# Fitting a nanobody to an HTH cro/C1-type protein

The surface this nanobody covers on its target, an HTH cro/C1-type domain-containing protein from Pseudomonadota, is mostly helical, with some adjoining loop. It mixes hydrophobic side chains with arginines and glutamines. Every structure and binding outcome here comes from computation, not measurement.

Target sequence: MAIRIHPSLHVHPGPWLRRQLVEPHGMNIKALAQHFGVSRQALSGLLNGHAKLSADMAIRFEKAFGVQADTLLRMQAAYDIAQARMHEDAIDVKRLVAA

Starting nanobody: QVQLVESGGGLVQAGGSLRLSCAASGNGFTIFAAGWYRQTPGSQRELVATIFAEYWDKAGNTNYVDSVKGRFTISGDNAKNTVYLQMSSLKPEDTAVYYCNLLVEGPGSGGMYDYWGQGTQVTVSS

The predicted pose of the binder on its target:
Amino acid sequence: MAIRIHPSLHVHPGPWLRRQLVEPHGMNIKALAQHFGVSRQALSGLLNGHAKLSADMAIRFEKAFGVQADTLLRMQAAYDIAQARMHEDAIDVKRLVAA
Amino acid sequence: QVQLVESGGGLVQAGGSLRLSCAASGNGFTIFAAGWYRQTPGSQRELVATIFAEYWDKAGNTNYVDSVKGRFTISGDNAKNTVYLQMSSLKPEDTAVYYCNLLVEGPGSGGMYDYWGQGTQVTVSS
């Protein structure tokens, strides 16, 4: 059966990391925060989509799980641009003319 | 828009093999990551395997739930925009609805989109 699923929302890297990397390892957020040397609040904020993926946090995921930090930061950049384009018309900037 | 076509499910005897396929079609997308999930009634959907498309041809770019390691292999074919799950040494506890998941990047800086298949039933009889 050919089934199409509509895109829901633009994917935030945090919930995606939780689903794809954290949950398969069976670690809860408290244990992973201790392993990362970060507060539970900082990690929870990311994994629940309330905070951005920082470069430091991307390197923590790279060291722990083996995914490249650059790749994870590309996910964050794509999300940020998508969010900004939702109000693109309010960003009123004209193309500059070459001197 | 991306359309997903899942295939390869069915009924198989314990110890048997199946190959699931998830073909993506549409315009102007690049697959960033892919995965297979499974779900039994009354349980949460469980990740089975994941692969990053950037590392499709490199060892170590896959992740598996422990219960399938050594038996299942996720792979991709960029020319066909298709993700596979090769399942071997199947057990009755592998019986579930299997869903493919694709994370795709739209053209330009259009963001990333999370697509799910409708699922394909795999039933392993003893």

Each candidate is made from, and compared with, the reference: the best design so far, initially the starting nanobody. Numbering is sequential along each chain and follows no antibody scheme. All substitutions are in the binder.

## Contacts with target I5, R19 and Q68

Y115F removes the hydroxyl from a CDR3 tyrosine that rests against target I5. Does it sacrifice predicted binding strength?

Prediction: No, modelled strength is preserved, and the reference stands. F115 makes no steady contact, suggesting that the I5 contact contributes little.

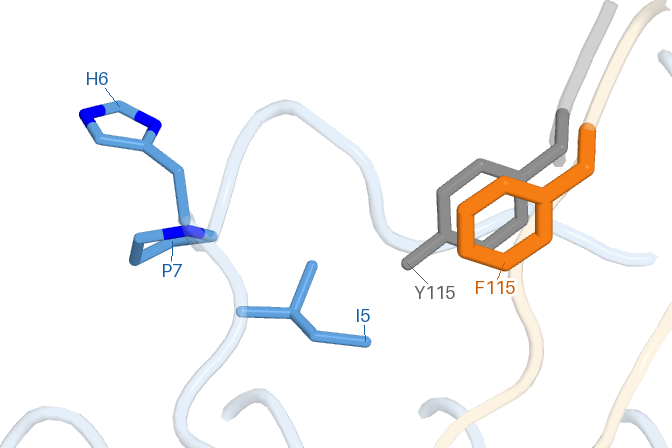
Y115F beside target I5, H6 and P7, with the old side chain gray, the new one orange and target residues blue. In every panel, a dashed line is a polar contact in that particular model; the text goes by what most predictions agree on, which may be fewer bonds.

N101G removes a CDR3 side chain that hydrogen-bonds to target R19. Would you expect it to destabilise the complex?

Prediction: Yes, the complex is likely much less stable, and the substitution is dropped. The binder cannot be placed with confidence. Losing the hydrogen bond may be responsible, as may glycine's flexibility at the base of the loop.

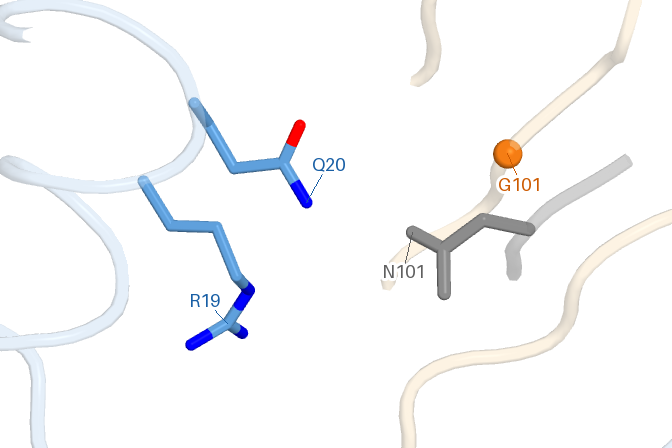
N101G with target R19 and Q20.

Y55D puts aspartate in place of a CDR2 tyrosine that lies against target Q68 and hydrogen-bonds to it. True or false: this would cost some predicted binding.

Prediction: False; computed binding is retained, though with no gain the reference keeps tyrosine. D55 has no steady contact, so the Q68 interaction appears dispensable.

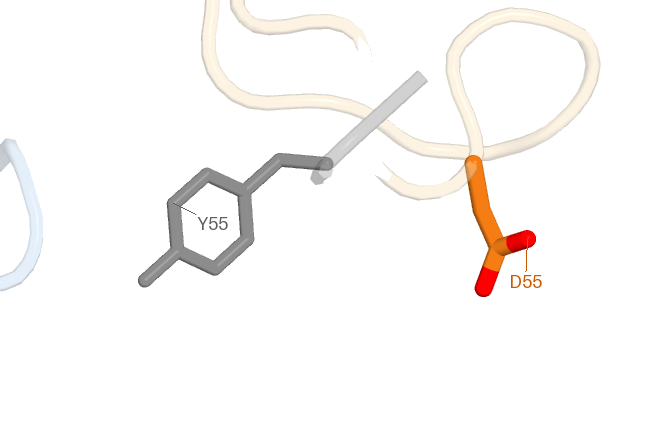
Y55D, with the old binder laid onto the new pose and no target residue near enough to draw.

Y55L replaces the same partner of target Q68 with a purely hydrophobic side chain. Is this variant expected to be a stronger binder?

Prediction: No, it is expected to bind about as well and is set aside. Leucine still leans on Q68 without the hydrogen bond, again suggesting that this bond adds little.

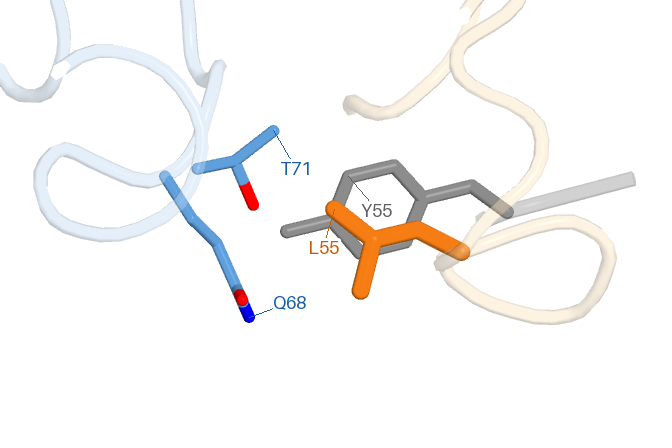
Y55L with target Q68 and T71.

## CDR3 along the target's V11 loop and R85 helix

Y113R brings a positive charge to a CDR3 position whose ring lies against target P7 and H10. Does it give better predicted affinity than the reference has?

Prediction: No, modelled affinity is about equal, and tyrosine stays. Arginine only grazes target L9, H10 and V11, so close aromatic packing seems optional here.

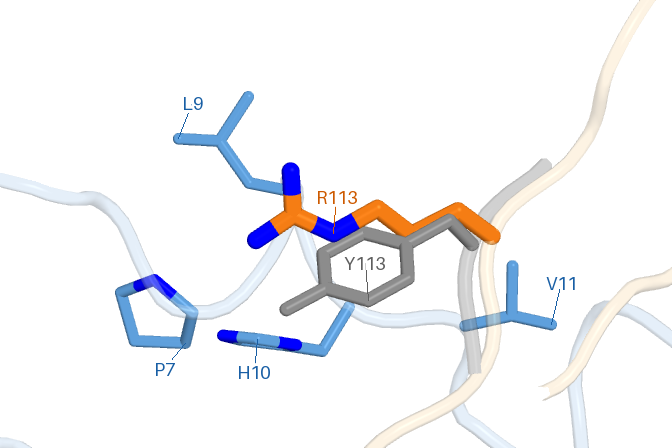
Y113R with target P7, L9, H10 and V11.

L103P replaces a CDR3 leucine nestled among target V11, W16 and M75. Does it sacrifice predicted binding strength?

Prediction: Yes, a great deal of computed strength is lost, so leucine stays. No reliable pose emerges. Proline probably fills this hydrophobic patch poorly, and its constrained backbone may distort the loop.

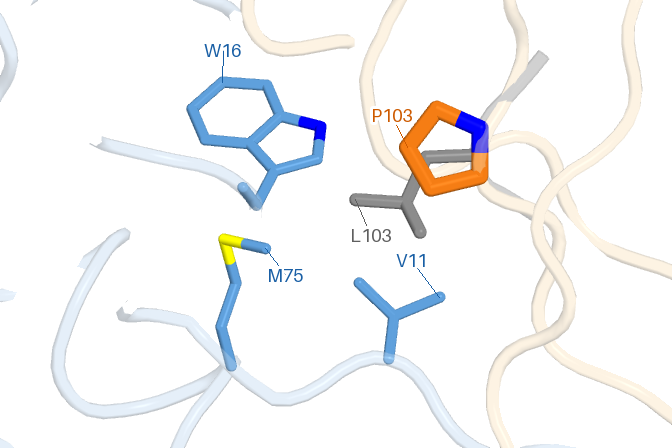
L103P with target V11, W16 and M75.

S109G removes a CDR3 side chain that only brushes target I81, A82 and R85. Would you expect it to destabilise the complex?

Prediction: No, stability likely stays the same, and so does the reference. Glycine skims the same residues, suggesting that the serine side chain does little.

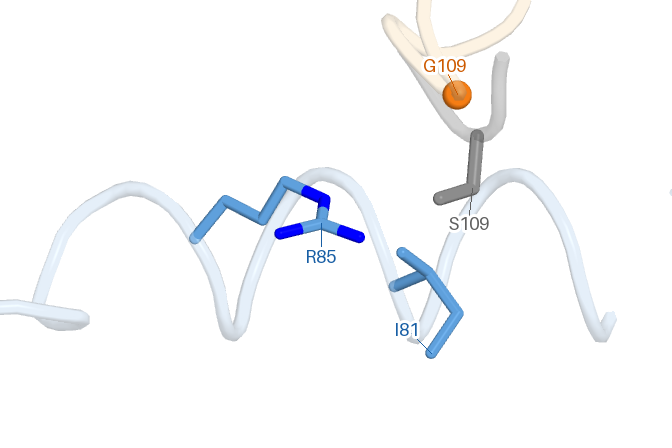
S109G with target I81 and R85.

S109Y gives that position, in light contact with target I81, A82 and R85, a large aromatic ring. True or false: this would cost some predicted binding.

Prediction: False; modelled binding is retained, but the candidate is not adopted. Tyrosine's contact with those residues is just as faint. The position probably has spare room but no pocket to fill.

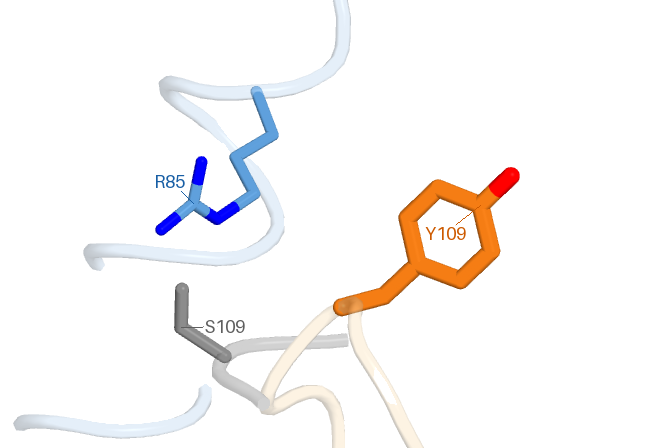
S109Y near target R85, with the old binder laid onto the new pose.

## The target helix bearing W16 and Q20

A33V enlarges a CDR1 alanine that sits against target W16. Is this variant expected to be a stronger binder?

Prediction: No, it is predicted to be weaker and is discarded. Its pose is too uncertain to read contacts from, but branched valine may be too bulky for the space beside the tryptophan.

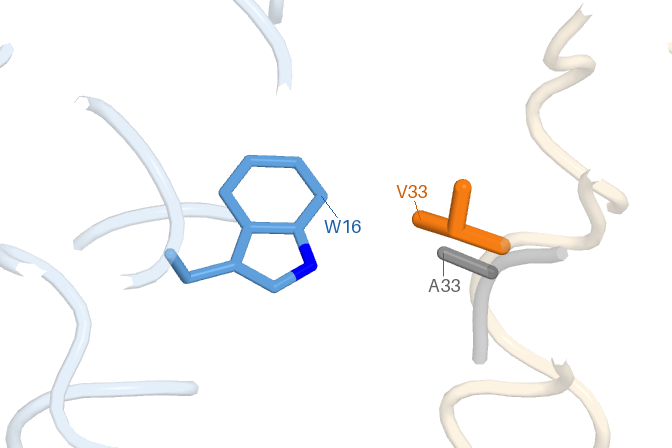
A33V with target W16.

N101R exchanges the CDR3 asparagine that hydrogen-bonds to target R19 for arginine. Does it give better predicted affinity than the reference has?

Prediction: No, computed affinity is far poorer, and asparagine stays. There is no dependable pose, though crowding and repulsion from R19 are plausible. Since glycine also fares badly, the site seems to need a compact hydrogen-bonding partner.

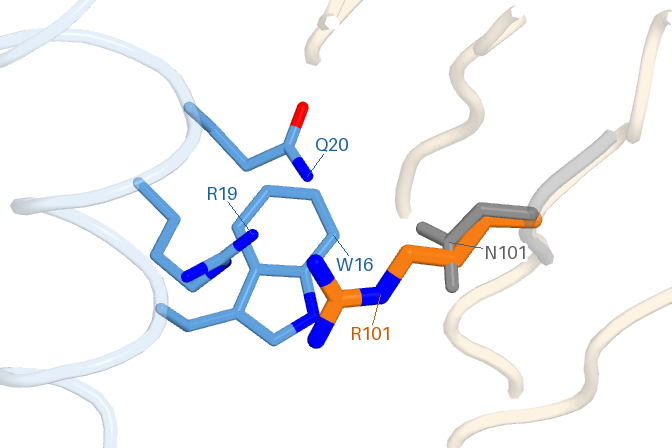
N101R with target W16, R19 and Q20.

T50F puts phenylalanine in place of a CDR2 threonine that hydrogen-bonds to target Q20. Does it sacrifice predicted binding strength?

Prediction: No, modelled strength improves greatly, and this candidate becomes the reference. The hydrogen bond goes, and the ring settles against target W16, Q20 and L21, while binder A33 loses its contact with W16. Burying more hydrophobic surface probably outweighs both losses.

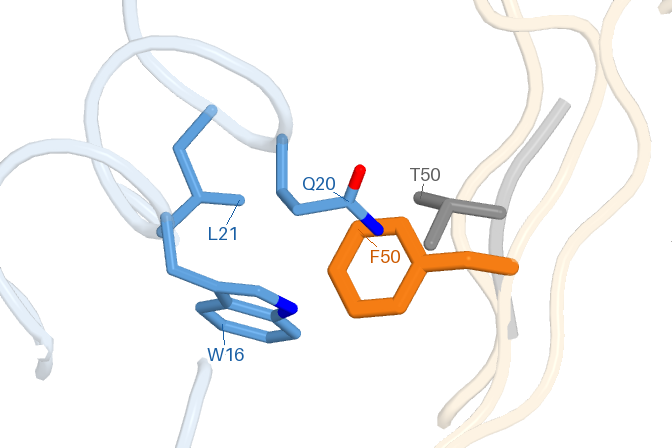
T50F with target W16, Q20 and L21.

## Around target R85, Q68 and M75

S109T adds a methyl group to the CDR3 serine, whose backbone hydrogen-bonds to target R85 in the T50F reference. Would you expect it to destabilise the complex?

Prediction: No, stability is likely unchanged, and serine is kept. Threonine lacks that bond and lightly touches target H10, I81, A82 and R85, consistent with a position that contributes little.

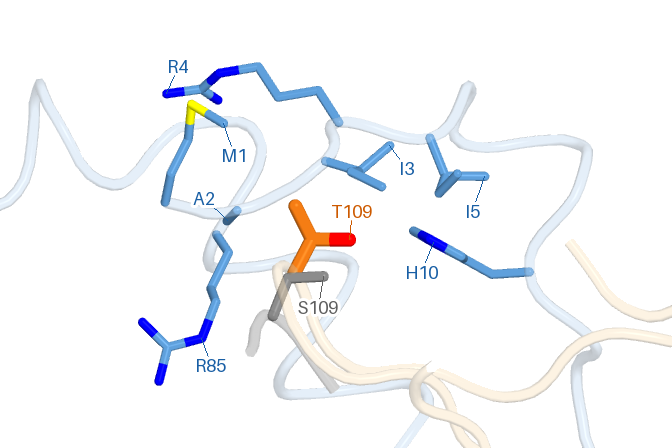
S109T with target residues including I5, H10 and R85.

G108D places a negative charge at a CDR3 glycine that just reaches target R85. True or false: this would cost some predicted binding.

Prediction: False; computed binding holds level, and the reference is unchanged. Aspartate forms no steady contact despite the nearby arginine, perhaps because it stays in solvent.

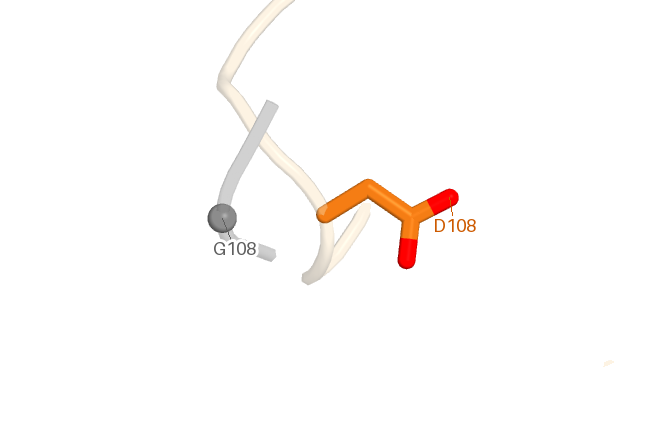
G108D, with the old binder laid onto the new pose and no target residue close enough to show.

Y55D is now made alongside T50F, where the CDR2 tyrosine still lies against target Q68 and hydrogen-bonds to it. Is this variant expected to be a stronger binder?

Prediction: Yes, it is predicted to be stronger, and T50F/Y55D becomes the reference. Aspartate hardly touches Q68, so the contacts do not explain the gain. The same substitution is neutral in the starting nanobody, suggesting that its effect depends on F50.

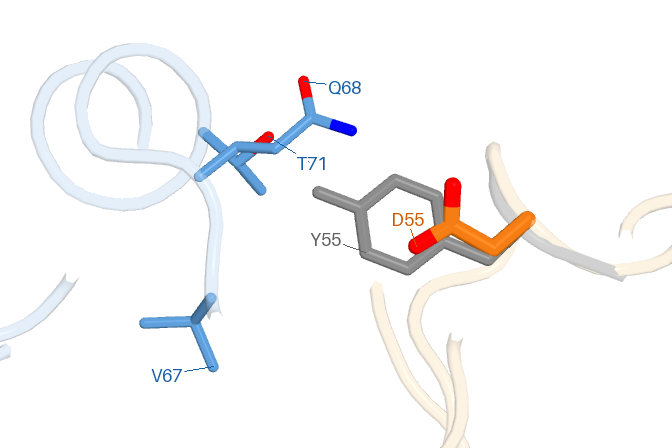
Y55D with target V67, Q68 and T71.

G108Q adds a neutral polar side chain to the CDR3 glycine, which has no steady target contact in this reference. Does it give better predicted affinity?

Prediction: No, modelled affinity is about equal, so glycine stays. Glutamine finds no steady partner either, and binder Y113 loses its packing against target L9 at no apparent cost.

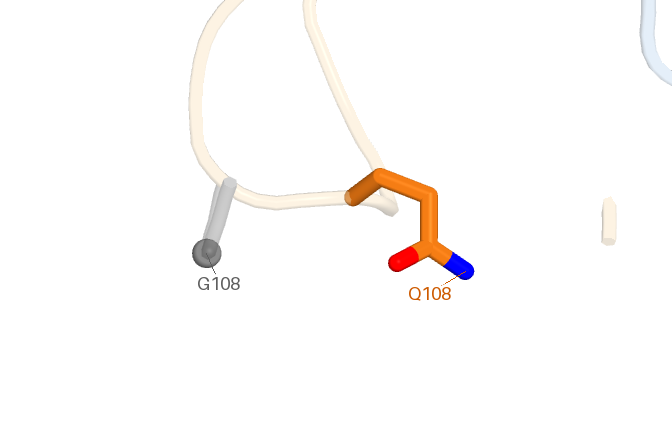
G108Q, with the old binder laid onto the new pose and no target residue within drawing range.

L103M swaps the CDR3 leucine among target V11, W16 and M75 for a longer, unbranched hydrophobic residue. Does it sacrifice predicted binding strength?

Prediction: Yes, computed strength falls, and leucine is kept. Methionine touches the same three residues, while binder Y113 loses its packing against target L9. That loss also accompanies the neutral G108Q, so methionine's shape and flexibility are likelier causes.

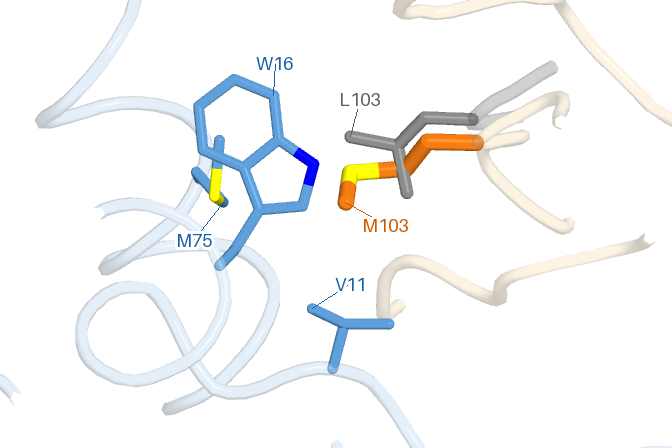
L103M with target V11, W16 and M75.

## The whole interface

The best design overall is T50F/Y55D. It is predicted to bind far better than the starting nanobody, with moderate confidence in the modelled interface.

Final nanobody: QVQLVESGGGLVQAGGSLRLSCAASGNGFTIFAAGWYRQTPGSQRELVAFIFAEDWDKAGNTNYVDSVKGRFTISGDNAKNTVYLQMSSLKPEDTAVYYCNLLVEGPGSGGMYDYWGQGTQVTVSS

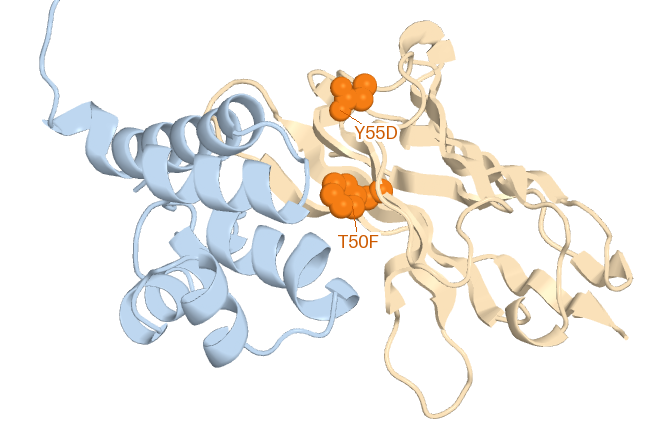
The whole final complex, with the target pale blue, the binder pale orange and the T50F/Y55D side chains as orange spheres.

The predictions favor a binder that covers the hydrophobic surface around target W16. On the binder, that means phenylalanine at 50, reaching target W16, Q20 and L21, and leucine at 103, against target V11, W16 and M75. Binder F32, L47, F52 and M112 extend the packing, and M112 pairs its backbone with target V11, though no candidate tests these positions.

They also favor compact polar partners for the target's arginines, most clearly binder N101 for target R19. Binder Y37 and D114 likewise engage R19, and binder E54 forms a salt bridge with target R74, although these too are untested. Aspartate is favored at binder position 55 once F50 is present, while the substitutions tried at 108, 109, 113 and 115 make little difference.

The predictions argue against glycine or arginine at binder position 101, proline or even methionine at 103, and, at least in the starting nanobody, valine at 33.